# A nanobody against an Actinomycetota glutaredoxin

The starting design is a 124-residue nanobody modelled with all three CDRs, and part of its framework, against a glutaredoxin from Actinomycetota.

Target sequence: MRDGSVMEIVLLSQDHCKWCDDAKAILERITPAYPASFVVVDLDSAAGRELAARGGVLFPPGLFIDGDLFSYGRLSQRKLARELDQQLSNRDQR

Starting nanobody: QVQLVESGGGLVQTGDSLRLSCAASGRTSIITQMGWFRQAPGKERELVAAIDVASGDTYYADFAKGRFTISRDNAKNMLYLRMSSLKPEDTAVYYCAAARVRKYGSRLKGTIYWGQGTQVTVSS

The predicted pose of the binder on its target:
């Protein structure tokens, strides 16, 4: 990802989860302005449970950027936008 | 760095209640989340309930909602799970878990610590 490829965001999510729904809305709203894509992984899937365990996340939502945990629980749009801006700025200075 | 010891399991009947306890020791100040997981024979370990240490926010798996209650005593470093209206499908080994999530630059790093488990068996 660091060498100009698209930032890959994974949202660890579950049905009947308001903060998960809010996170999906945030991602849909802001990621188009960045070289970023996101996928949603169901916590109740085997892949989701493995991701939660490796990331140290006991409950959703969890947000991962390029394989690293960025946040858990309620997602802050401001914090995410700041991170994506910083990653974009870093790419311009390379 | 964190040790977790579960207790309170046992053999009970359908409809009974049971309270599990988990004592945390060691470097407990680093714990950011705690929770209960369970694993029935031949199945993957699954989340039952969890609590965020700082905020007190709780999360429950769908099967636990309305029947199970997670709580924490910060002063004693104890985590509890009160289970009511128990069913045979609740039979499993129940594990206490604690997560340490630390900042690393703009990202986080997490580690989960596990207890040894306590058996809960619910008969018909």
């Amino acid at each position: 990802m660091r060498d100009g490829s698209v930032m890959e965001i994974v949202l660890l999510s579950q049905d009947h989860c308001k903060w998960c729904d809010d996170a999906k809305a945030i991602l849909e709203r802001i990621t188009p302005a960045y070289p970023a894509s996101f996928v949603v992984v169901d916590l109740d899937s085997a892949a989701g449970r493995e991701l939660a365990a490796r990331g140290g996340v006991l409950f959703p939502p969890g947000l991962f950027i390029d394989g690293d945990l960025f946040s858990y629980g309620r997602l802050s749009q401001r914090k995410l936008a700041r991170e994506l801006d910083q990653q974009l700025s870093n790419r311009d200075q390379r | 760095q964190v040790q977790l010891v579960e207790s309170g399991g046992g053999l009970v009947q359908t409809g009974d209640s049971l309270r599990l306890s988990c004592a945390a020791s060691g470097r407990t100040s680093i714990i950011t989340q705690m929770g209960w997981f369970r694993q029935a024979p031949g199945k993957e370990r699954e989340l039952v309930a969890a609590i965020d240490v700082a905020s007190g926010d709780t999360y429950y798996a769908d099967f636990a909602k309305g029947r199970f209650t997670i709580s924490r005593d910060n002063a004693k470093n104890m985590l509890y799970l009160r289970m009511s209206s128990l069913k045979p499908e609740d039979t499993a080994v129940y594990y206490c878990a604690a997560a340490r999530v630390r900042k690393y630059g703009s990202r986080l790093k997490g580690t989960i610590y596990w207890g040894q488990g306590t058996q809960v068996t619910v008969s018909s």

Numbering runs sequentially along each chain, without an antibody scheme. The nanobody cups a target loop bearing Leu58 and Phe59. Its Gln33, Phe37, Ala50, Ala97, Ala99 and Ile112 surround the leucine, while Leu47, Asp52 and Tyr59 help cover the phenylalanine. CDR3 extends along the target's Asp68–Tyr72 strand to Glu83, and framework Glu44 pairs with target Arg49.

Every structure and binding change here is a computer prediction, not an experimental observation. Each design mutates the reference, meaning the best nanobody so far.

## Isoleucine 51 to phenylalanine, glycine 110 to phenylalanine

Predicted affinity sinks far below that of the starting design, which remains the reference. Ile51 only grazes target Phe59, and Gly110 lies beside target Arg54–Gly56. With both rings added, no reliable complex emerges. Crowding at the glycine is plausible, but either mutation could be responsible.

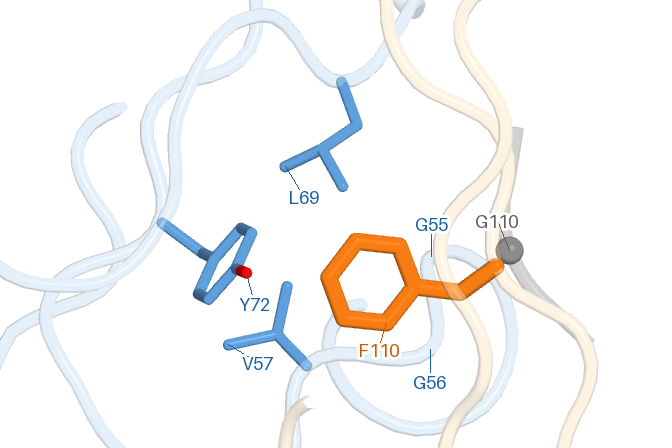
Glycine 110 to phenylalanine near target Gly55, Gly56 and Val57, with the old side chain gray, the new orange and the target blue. Here and below, any dashes link polar atoms that lie close in one sampled model; the discussion ignores those that don't recur across predictions.

## Serine 55 to aspartate, lysine 103 to phenylalanine

This pair is computed to be strongly destabilizing for binding and is dropped. Neither original residue touches the target consistently, so the contacts cannot explain why the variant finds no convincing position.

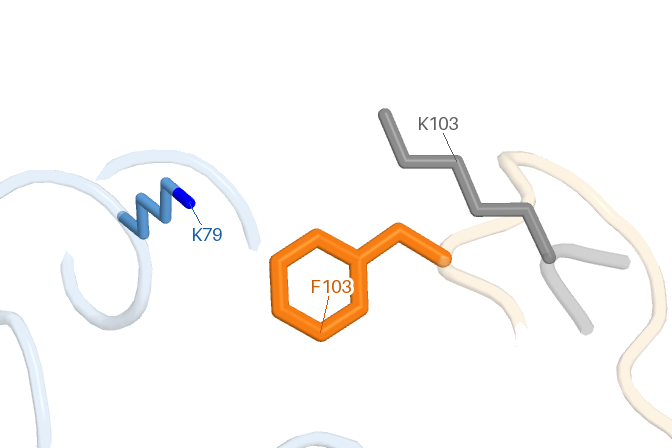
Lysine 103 to phenylalanine near target Lys79, overlaid on the reference pose.

## Serine 106 to arginine, leucine 108 to histidine

Predicted binding is stronger, and this becomes the reference. Position 106 gives up a hydrogen bond to target Glu83 and merely brushes Asn90. His108 still hydrogen-bonds to the backbone of target Leu69 but loses leucine's contacts with Phe70 and Ser71. These mostly subtractive changes do not account for the gain.

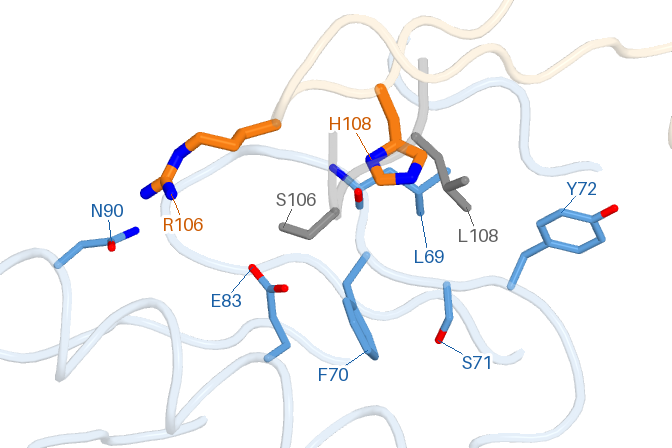
Serine 106 to arginine and leucine 108 to histidine, with target Leu69–Tyr72, Glu83 and Asn90.

## Glycine 35 to leucine, tyrosine 59 to phenylalanine

The variant is predicted to associate far less readily, so the reference stands. The pose shifts: Leu35 meets target Phe59, and the binder's Gln33 loses its hold on Leu58. Without its hydroxyl, binder residue 59 no longer bonds to target Gln14 and moves toward Lys18 and Trp19. Added bulk beside target Leu58 may be displacing the loop.

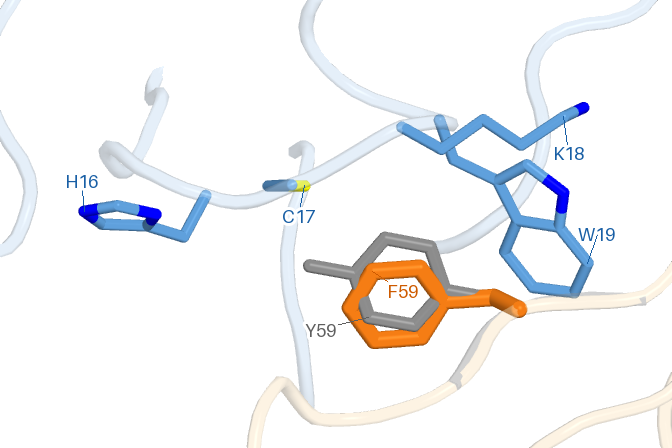
Tyrosine 59 to phenylalanine beside target His16–Trp19, with the reference binder overlaid on the new pose.

## Alanine 50 to leucine, aspartate 57 to phenylalanine

Carrying these mutations, the nanobody is expected to attach much less firmly, and neither is kept. Ala50 sits against target Phe59 and Asp57 against Trp19. Larger hydrophobic groups might seem to suit those rings, but the model cannot place the variant reliably, perhaps for lack of room.

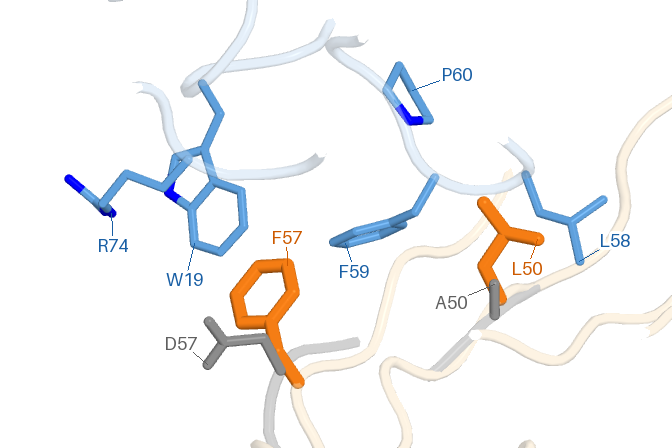
Alanine 50 to leucine and aspartate 57 to phenylalanine, near target Trp19, Leu58 and Phe59.

## Aspartate 52 to asparagine, aspartate 57 to asparagine

Computed affinity falls well below the reference, which is retained. Asn52 still touches target Phe59 but lacks the aspartate's hydrogen bond to Tyr72, and Asn57 only skims Trp19. Size hardly changes, which suggests that charge or hydrogen bonding matters at one or both sites.

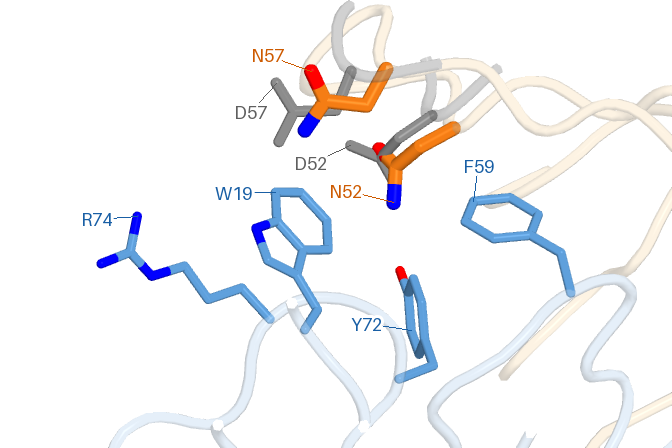
Aspartates 52 and 57 to asparagine, with target Trp19, Phe59, Tyr72 and Arg74.

## Aspartate 52 to serine, aspartate 57 to glycine

The model rates this pair as heavily destabilizing for binding, and it is discarded. Ser52 keeps target Phe59 but loses the bond to Tyr72, while Gly57 has no side chain to offer Trp19. Again, contacts with the target's aromatics are lost without replacement.

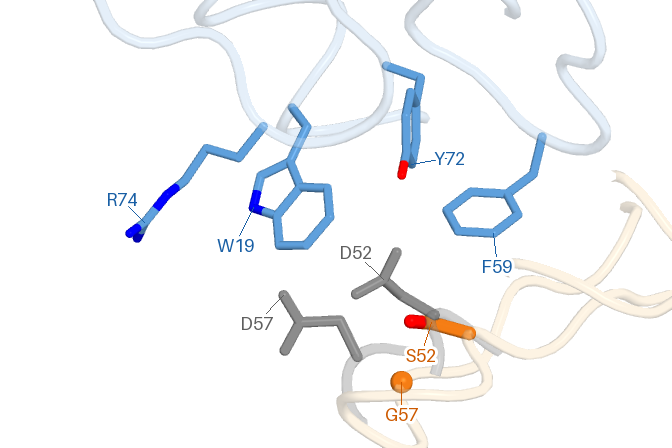
Aspartate 52 to serine and aspartate 57 to glycine, with target Trp19, Phe59 and Tyr72.

## Glycine 35 to lysine, alanine 97 to glutamate

Predicted binding is much weaker, leaving the reference unchanged. Both small residues border target Leu58, and the variant yields no trustworthy pose. Long charged side chains probably fill the space the leucine needs and are costly to bury.

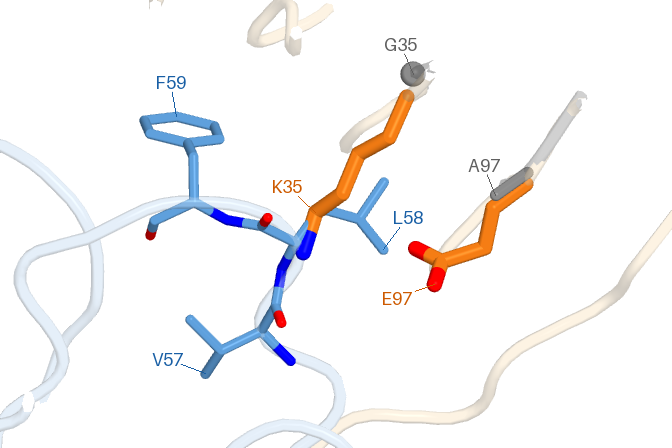
Glycine 35 to lysine and alanine 97 to glutamate near target Val57–Phe59, overlaid on the reference pose.

## Valine 101 to isoleucine, arginine 106 to lysine

This variant is expected to associate more readily and becomes the reference. Val101 touches target Leu69, whereas isoleucine, one carbon larger, also reaches Gly56 and Tyr72. Lys106 stays peripheral, near target Asp68 and Asn90. Better hydrophobic filling at 101 is the likelier cause, though it is not tested alone.

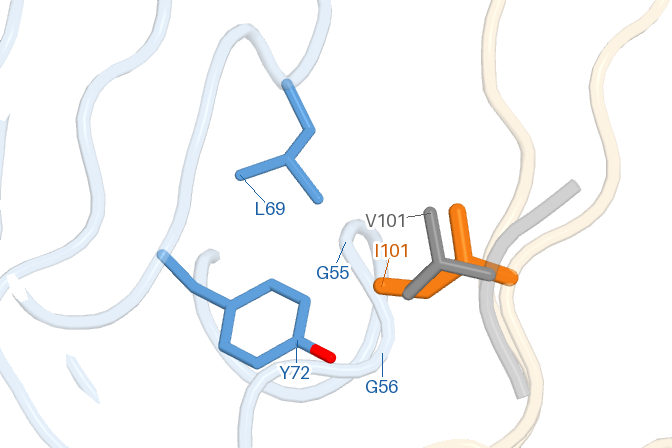
Valine 101 to isoleucine among target Gly55, Gly56, Leu69 and Tyr72.

## Glycine 35 to glutamine, alanine 99 to valine

With these mutations, modelled attachment is far less firm, and the reference holds. Both positions leave target Leu58 as the nanobody docks differently, with Gln35 bonding to the backbone of target Arg29 and Val99 meeting Pro32. The enlarged residues may leave the original hollow too shallow.

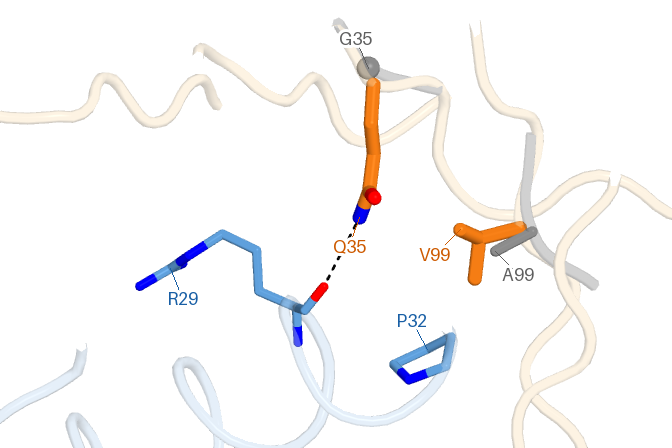
Glycine 35 to glutamine and alanine 99 to valine near target Arg29 and Pro32, with the reference binder overlaid on the new pose.

## Threonine 32 to tyrosine, tyrosine 59 to leucine

Predicted affinity drops far below the reference, and the pair is set aside. Tyr32 improves on threonine's glancing contact with target Tyr72 and bonds to the Gly56 backbone. Leu59, however, keeps only target Phe59, losing Cys17, Pro60 and the hydrogen bond to Gln14. Those losses seem to outweigh the gains.

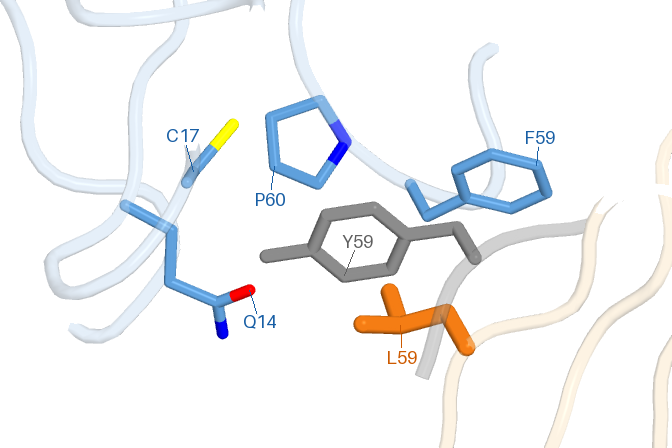
Tyrosine 59 to leucine, with target Gln14, Cys17, Phe59 and Pro60.

## Aspartate 52 to arginine, lysine 106 to leucine

The computed effect on binding is sharply destabilizing, so neither mutation stays. Arg52 loses target Tyr72 and scarcely reaches Phe59, while Leu106 makes no lasting contact. The binder's Asp57 also leaves target Trp19, and its Tyr59 loses the bond to Gln14, suggesting that arginine unsettles CDR2.

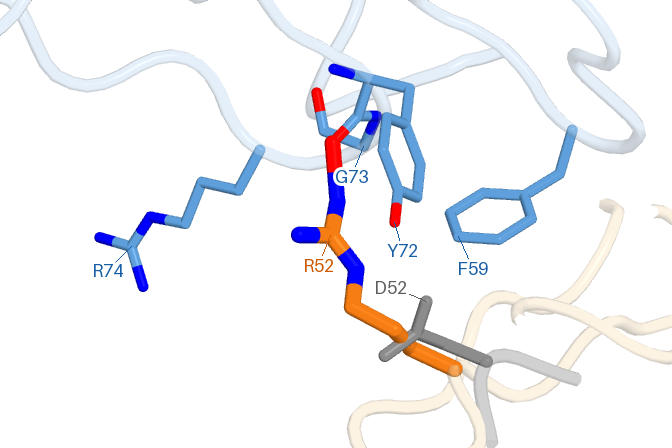
Aspartate 52 to arginine, near target Phe59 and Tyr72–Arg74.

## Threonine 32 to arginine, tyrosine 59 to leucine

Modelled binding is much weaker, and the reference is kept. Arg32 rests against target Tyr72. Leu59 holds target Phe59 and Pro60 but again loses Gln14 and Cys17. Similar outcomes with different partners at 32 implicate the missing tyrosine.

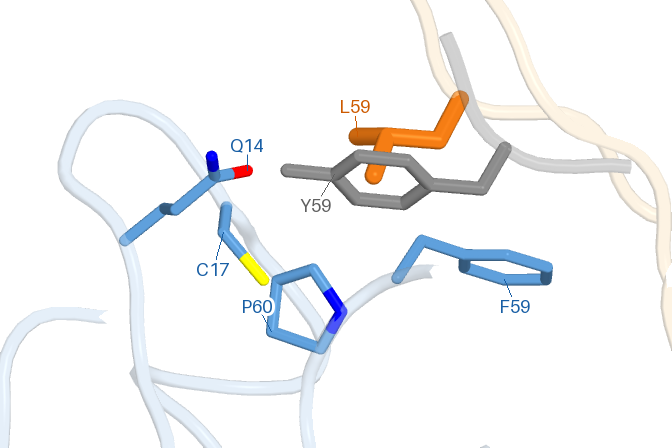
Tyrosine 59 to leucine in this variant, beside target Gln14, Cys17, Phe59 and Pro60.

## Tyrosine 104 to arginine, lysine 106 to arginine

The variant is predicted to associate more readily and takes over as the reference. Position 104 has no stable target contact before or after. Arg106 now forms a salt bridge with target Glu83, and neighbouring Arg107 gains Leu69 and Phe70, although Ile101 loses some contacts. The bridge may help, but the earlier Arg106 did not form it, so context probably matters.

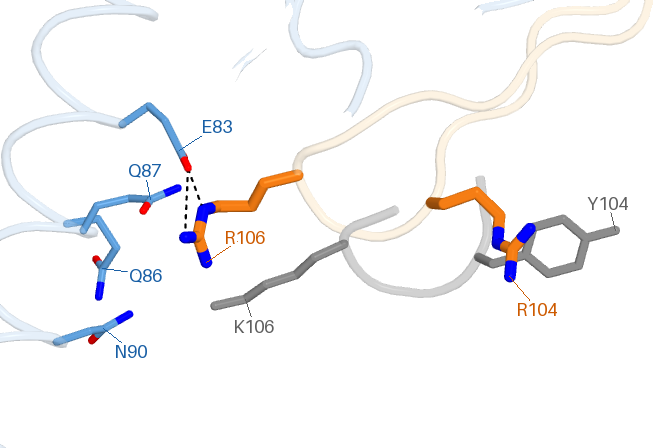
Tyrosine 104 and lysine 106 to arginine near target Glu83, Gln86, Gln87 and Asn90, with the preceding binder overlaid on the new pose.

## Isoleucine 51 to tyrosine, aspartate 52 to tryptophan

Carrying this pair, the nanobody is expected to attach more firmly, making it the new reference. Tyr51, like isoleucine, only grazes target Phe59. Asp52 is by now only loosely engaged, whereas Trp52 spans target Trp19, Phe59, Tyr72 and Gly73. The binder's Gln33 and Tyr59 also gain hydrogen bonds to the target backbone. The broad indole probably suits this aromatic patch better than the polar residues tried here, though Tyr51 may contribute.

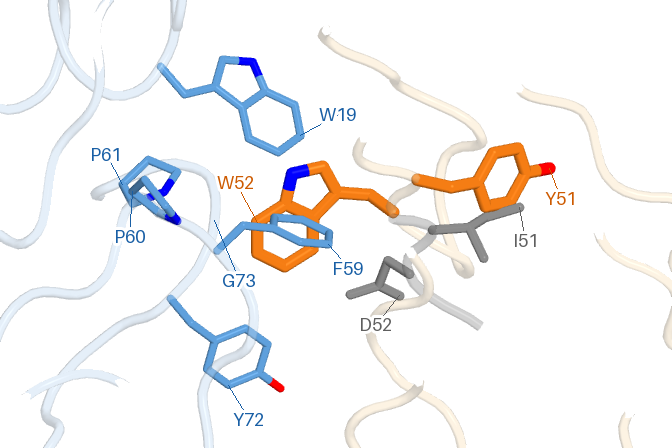
Isoleucine 51 to tyrosine and aspartate 52 to tryptophan, with target Trp19, Phe59, Tyr72 and Gly73.

## Histidine 108 to asparagine, threonine 111 to alanine

Predicted affinity lies far beneath the reference, which stays. His108 bonds to the backbone of target Leu69 and Phe70 and leans on Tyr72, while Thr111 only brushes Gly56. The variant has no dependable pose. Asparagine may offer too little surface compared with histidine or leucine, but a role for Thr111 cannot be excluded.

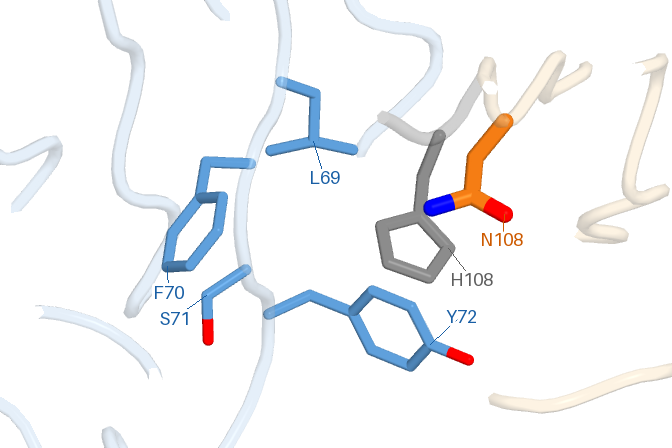
Histidine 108 to asparagine beside target Leu69–Tyr72, overlaid on the reference pose.

## Alanine 50 to proline, arginine 107 to tyrosine

This pair is computed to be about neutral for binding and is not adopted. Pro50 touches target Phe59 as alanine does. Tyr107 keeps target Asp68–Phe70, adds Ile65 and exchanges the Glu83 salt bridge for hydrogen bonds to Glu83 and Gln87. Meanwhile, the binder's Tyr59 loosens its hold on target Phe59 and Pro60. Gains and losses may cancel.

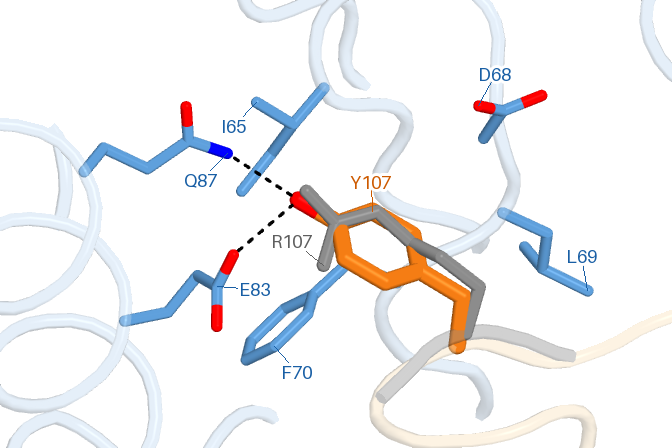
Arginine 107 to tyrosine, with target Ile65, Asp68–Phe70, Glu83 and Gln87.

## The resulting nanobody

The best design carries Tyr51, Trp52, Ile101, Arg104, Arg106 and His108. It is predicted to bind far better than the start, through a confidently modelled interface.

Final sequence: QVQLVESGGGLVQTGDSLRLSCAASGRTSIITQMGWFRQAPGKERELVAAYWVASGDTYYADFAKGRFTISRDNAKNMLYLRMSSLKPEDTAVYYCAAARIRKRGRRHKGTIYWGQGTQVTVSS

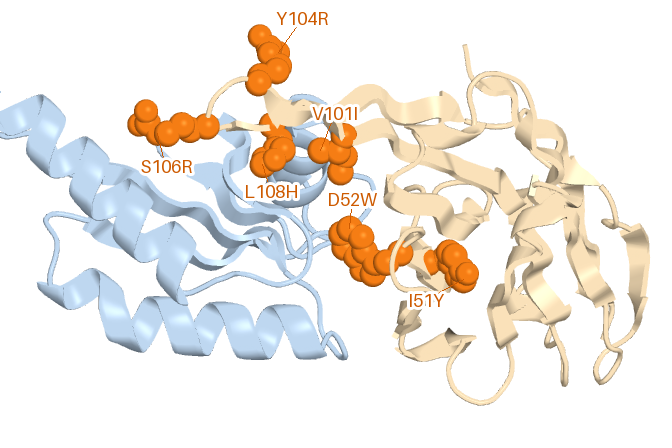
The whole final complex, with the target pale blue, the binder pale orange and side chains that differ from the start as orange spheres.

## What this target wants

Because the mutations come in pairs, individual preferences are inferences. The predictions favor a hollow for target Leu58 and Phe59, lined by small binder residues at 35, 50, 97 and 99, with Gln33 bonding to the loop's backbone. They favor tryptophan at 52 against the target's aromatic cluster, aspartate at 57 beside Trp19, and tyrosine at 59, whose hydroxyl can reach Gln14.

In CDR3, they favor isoleucine at 101 near target Tyr72, histidine at 108 along the target strand, and arginine at 106 facing Glu83. Position 107 appears to accept arginine or tyrosine, both able to cover the strand and engage that glutamate.

The changes to avoid, on these predictions, are added bulk or charge around target Leu58, replacement of the binder's Asp57 or Tyr59, and possibly a large side chain at Gly110.